The target was component II of a bacterial anthranilate/aminodeoxychorismate synthase, a type of subunit that releases ammonia from glutamine. Its binding site combined a helix near the start of the chain with a loop near the end.

Target sequence: MILLIDNYDSFTFNLYQLLGVRCGTHDELRVVRNDALTADALVALRPDHVVLSPGPGHPRSSGLTLLATDLFPQTPLLGICLGHQALGLSQGAQVVRAPHPTHGQSVPIHHDETGLFRGVATPARAALYHSLVLAQDELPETLSVTARSAYGDTMAIQHRDRPHFGVQFHPESFMTDDGPTLIDNFLGTR

The starting design was a 63-residue helical minibinder: DPEAELKALKKKFKDAAIAGASKSELEKILKEVEDALAKVPESPPEYLLDKTLAQQMRDYVNQ

In silico complex, binder last:
């Protein structure tokens, strides 16, 4: 079962459809809002994969999204935009205003061709809709940077010891190259 | 190959949007995307994803 934690994202349907296409008929996709359950009830769902949606506001106020990284330490987890920031924050990273804010644009990102980016050409184009980023010069030792913008902003992270991944960009957008491939690589993680 | 045609047209729309093409130019490409979408098998879930992406493009043109 794939658990999507929805942060009241205006476009959750796009992410839901992308996940549905790539998971096929073998997995149930279940959507839970970031404030709909207790932590115990969420853990009791026993997901095989966890996805943390985009959403408005600061990750400090994202409820179950911020908690999920510690609730599911051994479960594959993907944080998208707000969810990526929540993953970083949970590990002690700082969330700051983007030095190069980008809204509604497709930009090149340079990645390491590993993990989520297996079989993805570098650079790849990615859709950005954010004003907040993880501070790149104070990233905790538990996280590695797996993609950057041309300006050096952190665009993807991976936890060194957990199957946890974050992307600052939107794989569900028509402006992101290889969104389905990124999702396949994530869903192939155990 | 209608699936290959659709893939190429989705890329064409994206590249034109990035290049700052006019609303009129984007509308022309989007109609080709929509026409190509009508030619592919309507097999969920892939068809629903492509339909969702085409709606994103429509919203982009209309903003």
């Amino acid at each position: 079962m794939i658990l999507l934690i929805d942060n009241y994202d205006s476009f959750t349907f796009n992410l839901y459809q992308l996940l549905g296409v790539r998971c096929g008929t073998h997995d149930e996709l279940r959507v839970v809002r970031n404030d709909a359950l207790t932590a115990d009830a969420l853990v009791a769902l026993r997901p095989d994969h966890v996805v943390l949606s985009p959403g408005p506001g600061h990750p400090r106020s994202s409820g179950l999204t911020l908690l999920a990284t510690d609730l599911f330490p051994q479960t594959p987890l993907l944080g998208i935009c707000l969810g990526h920031q929540a993953l970083g924050l949970s590990q002690g990273a700082q969330v700051v205003r983007a030095p190069h804010p980008t809204h509604g644009q497709s930009v090149p990102i340079h990645h390491d061709e590993t993990g989520l980016f297996r079989g993805v050409a570098t650079p790849a184009r990615a859709a950005l809709y954010h004003s907040l980023v993880l501070a790149q010069d104070e990233l905790p030792e538990t996280l590695s940077v797996t993609a950057r913008s041309a300006y050096g902003d952190t665009m993807a992270i991976q936890h060194r010891d957990r199957p946890h991944f974050g992307v600052q960009f939107h794989p569900e957008s028509f402006m992101t190259d290889d969104g389905p491939t990124l999702i396949d690589n994530f869903l192939g993680t155990r | 190959d209608p699936e290959a045609e659709l893939k190429a047209l989705k890329k064409k729309f994206k590249d034109a949007a990035i290049a700052g093409a006019s609303k009129s130019e984007l509308e022309k490409i989007l109609k080709e995307v929509e026409d190509a979408l009508a030619k592919v098998p309507e097999s969920p879930p892939e068809y629903l994803l492509d339909k969702t992406l085409a709606q994103q493009m429509r919203d982009y043109v209309n903003q």

All structures and binding effects described here were predicted by computation, and none was measured.

At the start, binder residues F13, L53, Q56, M57 and Y60 gathered around F174 in the target loop, while binder K14 formed a salt bridge with target D177. Binder P45, L49 and T52 lay along the target helix that carries N14, L18 and V21. Each mutant was made from, and compared with, the best design so far, called the reference.

The first mutant, F13W with M57L, was expected to be a weaker binder. Both original side chains touched target F174, from the first and third helices respectively. A larger ring and a branched leucine may have fitted it less well, but the mutant could not be placed reliably on the target.

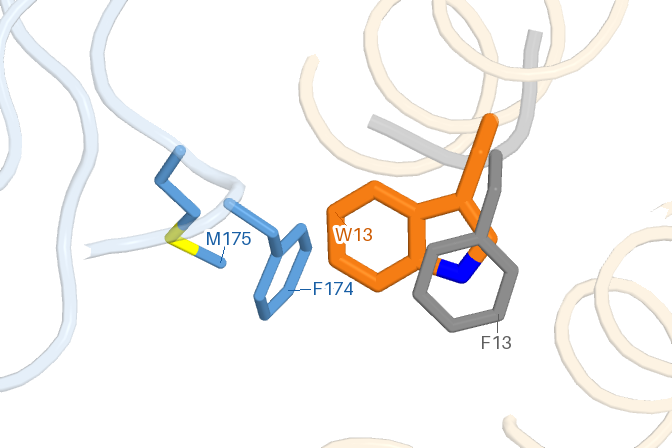
F13W overlaid on the earlier pose near target F174 and M175, with the old side chain gray, the new one orange and target residues blue. The close-ups each come from a single predicted structure, whose polar contacts are dashed; only those that persist from model to model count as bonds in the text.

I18L with L49Y was predicted to be tolerated, with no real gain, so the reference stayed. Leucine at binder position 18 kept target R125 but lost S106, while the tyrosine added target Q17 to its contacts with L18 and V21. Losses and gains may have cancelled.

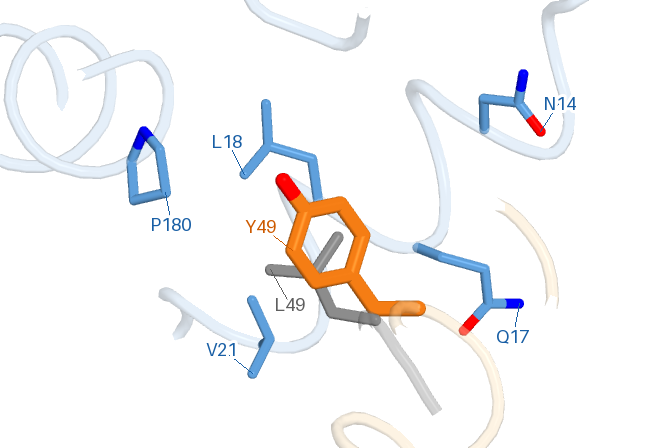
L49Y beside target Q17, L18 and V21.

T52Y with L53F, both in the third helix, was predicted to be advantageous and became the reference. Threonine had touched target N14, whereas tyrosine hydrogen-bonded to Q17 and rested against V21. Phenylalanine kept leucine's contact with target F174 and also reached P180. The larger rings plausibly covered more surface, though either could have supplied the gain.

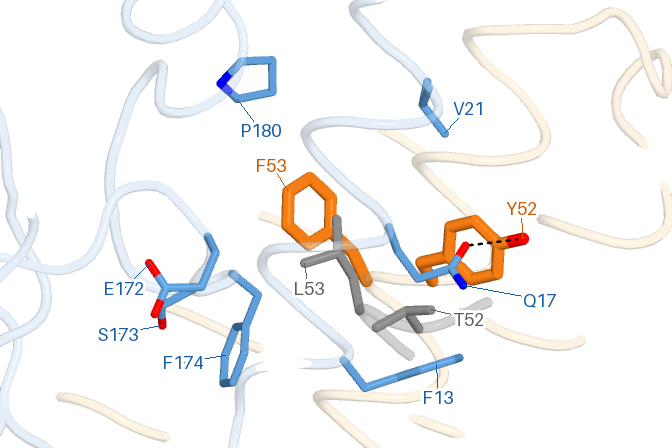
T52Y and L53F with target Q17, V21, F174 and P180.

Combining Y52S, M57F and Y60F was predicted to be severely damaging, and no dependable complex emerged. Serine was probably too short to replace tyrosine against target Q17 and V21, and the other substitutions reshaped the cluster around target F174.

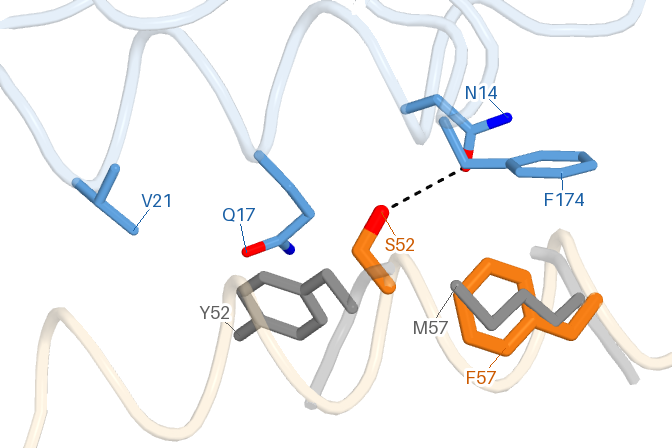
Y52S and M57F near target Q17, V21 and F174.

L48Q with Q56M was expected to give a much weaker binder. Binder L48 had only grazed target V21, but Q56 had hydrogen-bonded to the backbone of target E172 and F174. Methionine lacks the amide for those bonds, a likely cost, although the mutant's position was uncertain.

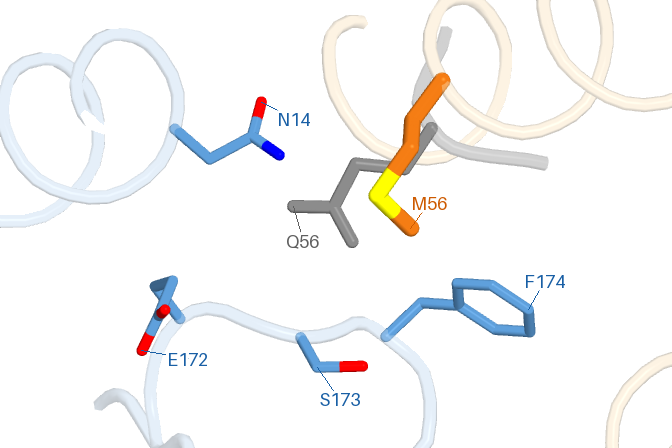
Q56M overlaid on the earlier pose beside target N14, E172, S173 and F174.

For F13M with Q56S, the prediction was a much weaker binder. The pair removed an aromatic neighbor of target F174 and shortened the side chain that had reached the loop's backbone. The new contacts could not be established.

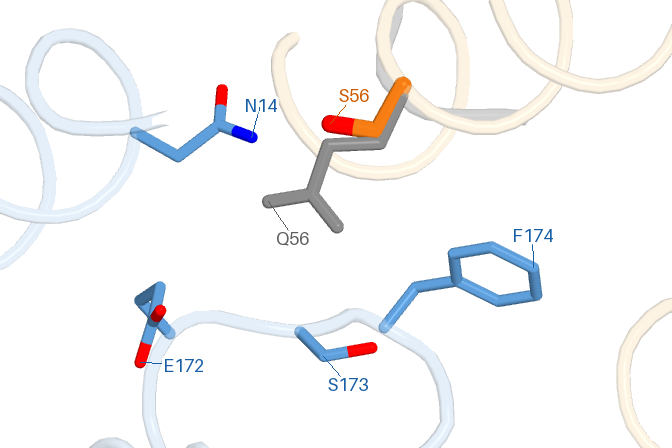
Q56S overlaid on the earlier pose near target E172, S173 and F174.

Y52I with Q56Y was predicted to be highly damaging and yielded no trustworthy arrangement. Isoleucine could not reproduce the hydrogen bond to target Q17, and a bulky tyrosine may not have fitted where glutamine met the target loop.

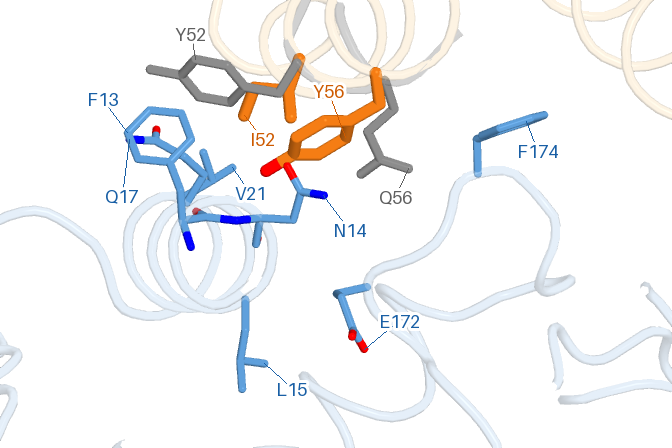
Q56Y and Y52I overlaid on the earlier pose among target N14, Q17, V21, E172 and F174.

The mutant carrying L48F, Y52L and Q56S was expected to be a weaker binder. Its placement was unresolved, but it had given up the side chains that hydrogen-bonded to target Q17 and the loop backbone. A larger hydrophobic group near target V21 apparently did not compensate.

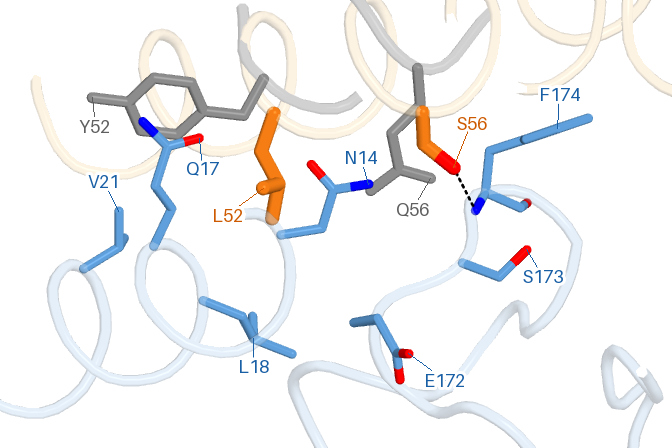
Q56S and Y52L with target N14, Q17, V21, E172 and F174.

P44S with Q56S was predicted to be damaging. Binder S56 only brushed target N14 and F174, and glutamine's backbone hydrogen bonds were gone, although binder E46 gained a salt bridge to target R22. Because position 44, in a binder loop, made no lasting target contact in either form, the loss of glutamine was the likelier cause.

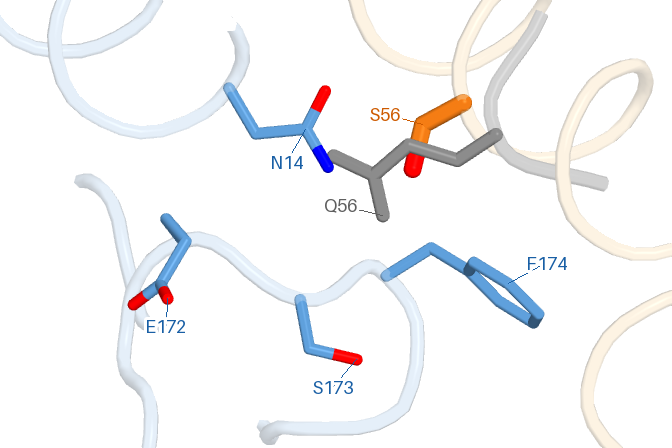
Q56S beside target N14, E172, S173 and F174.

Together, D35E, L49Y and Q56A were expected to make a far weaker binder, whose contacts could not be assigned. Binder D35 had been outside the interface, and L49 touched target P180 in this reference. Alanine's inability to replace glutamine's hydrogen bonds was one plausible cause, and the tyrosine's bulk another.

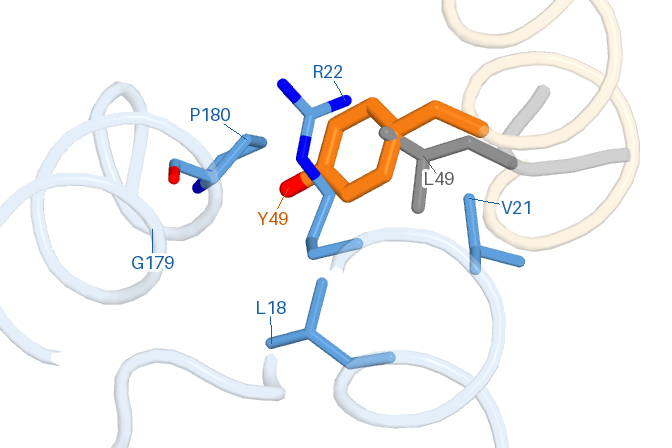
L49Y near target L18, V21, R22 and P180.

L49Q, Q56Y and M57F were predicted to be strongly damaging as a group. They put a polar residue where leucine had met target P180 and rigid rings where flexible chains had met F174. Crowding was possible, but there was no reliable complex to show it.

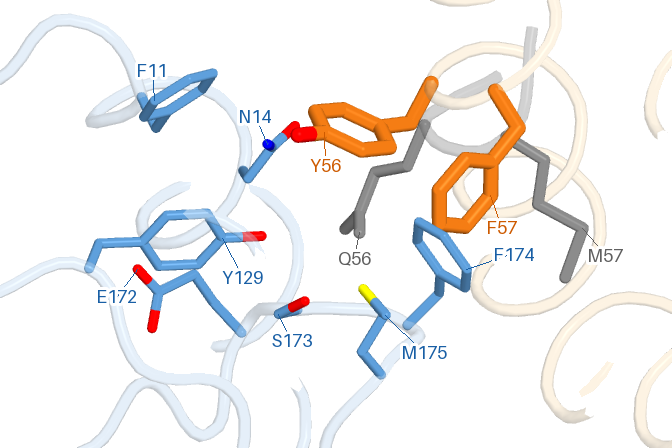
Q56Y and M57F overlaid on the earlier pose near target N14, E172, F174 and M175.

A weaker binder was expected from F13M, K14R and L48R. Binder R14 kept the salt bridge to target D177 while shifting from M175 to F174, and R48 leaned on target V21. Methionine, however, lost phenylalanine's contact with target F174, suggesting that the ring had been useful.

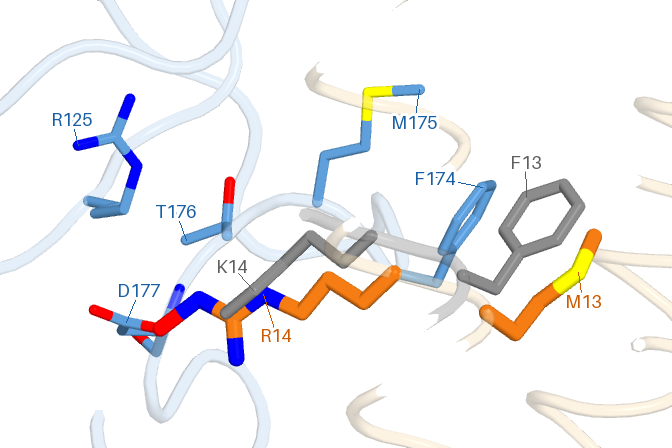
K14R and F13M with target F174, M175 and D177.

L49Y with D50Y was predicted to be very damaging, leaving the binding geometry undefined. Binder L49 had touched target P180, while D50 had no regular partner. L49Y had been tolerated earlier, so the cause may have been D50Y or a poorer fit beside the rings since added at binder positions 52 and 53.

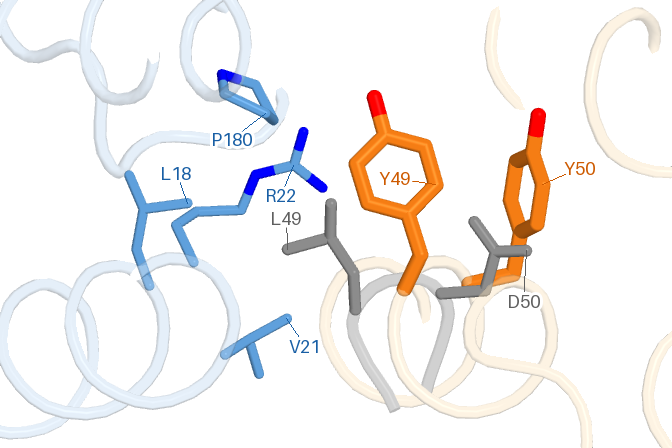
L49Y and D50Y overlaid on the earlier pose near target L18, V21, R22 and P180.

K10L with L49T was expected to be a much stronger binder, and both substitutions were carried forward. Threonine kept the contact with target P180 and added a hydrogen bond to R22, which also formed a salt bridge with binder E46. A small hydroxyl-bearing residue seemed to suit this charged edge. Position 10 stayed off the target, but leucine there may have helped by stabilizing the first helix.

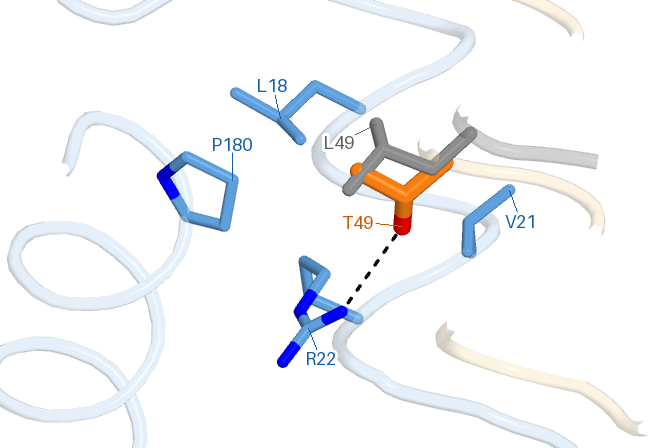
L49T beside target L18, V21, R22 and P180.

G20K, L48P and D50H were predicted to be advantageous together, giving a new reference. Proline, which often fits near the start of a helix, kept leucine's contact with target V21, while binder positions 20 and 50 remained without steady partners. Elsewhere, binder A17 gained contact with target F174, I18 with M175 and Y52 with L18, as binder P45 left target V21 and R22. This suggested a subtle reseating, which the substituted residues' own contacts did not explain.

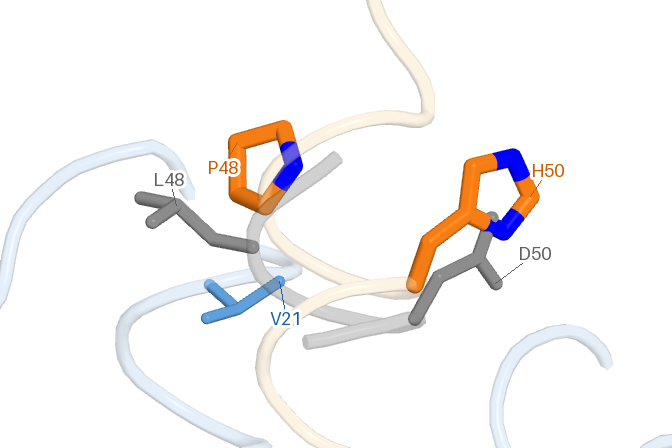
L48P and D50H with target V21.

I18Q with F53W was expected to be a far weaker binder. Glutamine hydrogen-bonded to target S106 but lost isoleucine's contact with R125, and tryptophan still met target F174 and P180. Binder K14 and Y60 both lost target M175, so the new hydrogen bonding may have been outweighed by looser packing.

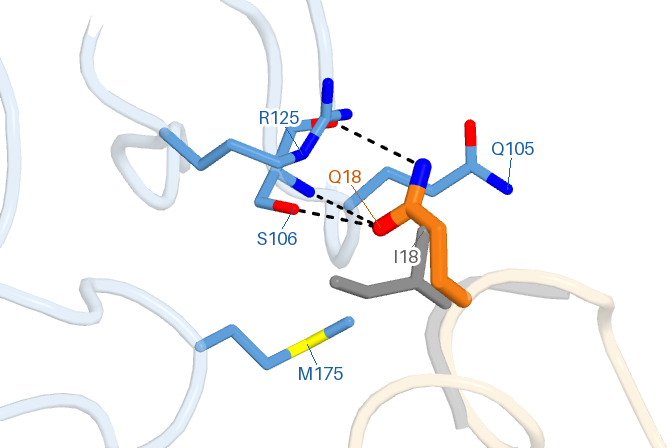
I18Q near target S106, R125 and M175.

Y52L with Q56N was predicted to be severely damaging. In this reference, binder Y52 hydrogen-bonded to the backbone of target N14 and E172, whereas leucine kept only contacts with Q17 and L18. Asparagine, one carbon shorter than glutamine, merely skimmed the target loop and lost the backbone bonds. Reach probably mattered as well as having an amide.

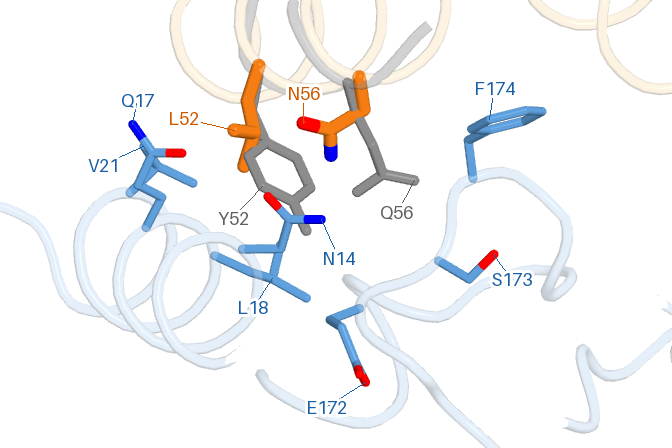
Y52L and Q56N with target N14, Q17, L18, E172 and F174.

The best design overall carried K10L, G20K, L48P, L49T, D50H, T52Y and L53F, and was expected to be a much stronger binder than the start, with a confidently modelled interface.

Its sequence: DPEAELKALLKKFKDAAIAKASKSELEKILKEVEDALAKVPESPPEYPTHKYFAQQMRDYVNQ

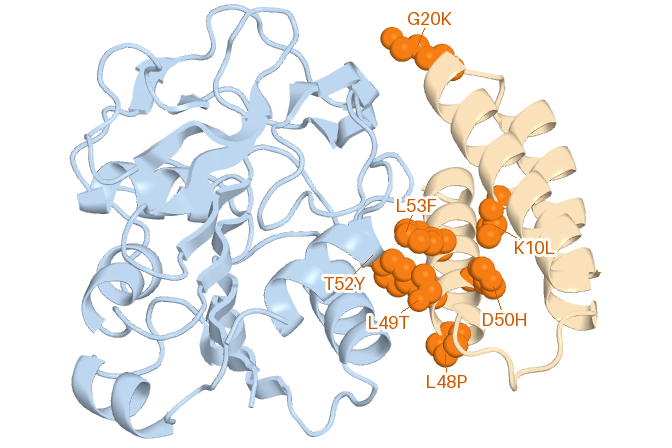
The final complex, with the target pale blue, the binder pale orange and side chains that differ from the start as orange spheres.

The predictions favored a hydrophobic cradle for target F174, built from binder F13, A17, F53, M57 and Y60, with glutamine at position 56 reaching the loop backbone. Along the target helix, they favored tyrosine at binder position 52 for both packing and hydrogen bonding, a nonpolar contact from P48, and a small polar T49 and acidic E46 facing target R22. On the other flank, they kept a positive residue at binder position 14 for target D177 and a hydrophobic one at 18.

The clearest thing to avoid was replacing binder Q56: every mutant that did so was predicted to bind more weakly, although each carried other substitutions too. With the same caveat, the predictions disfavored removing the rings at binder positions 13 and 52, or adding more bulk to the finished cradle around target F174.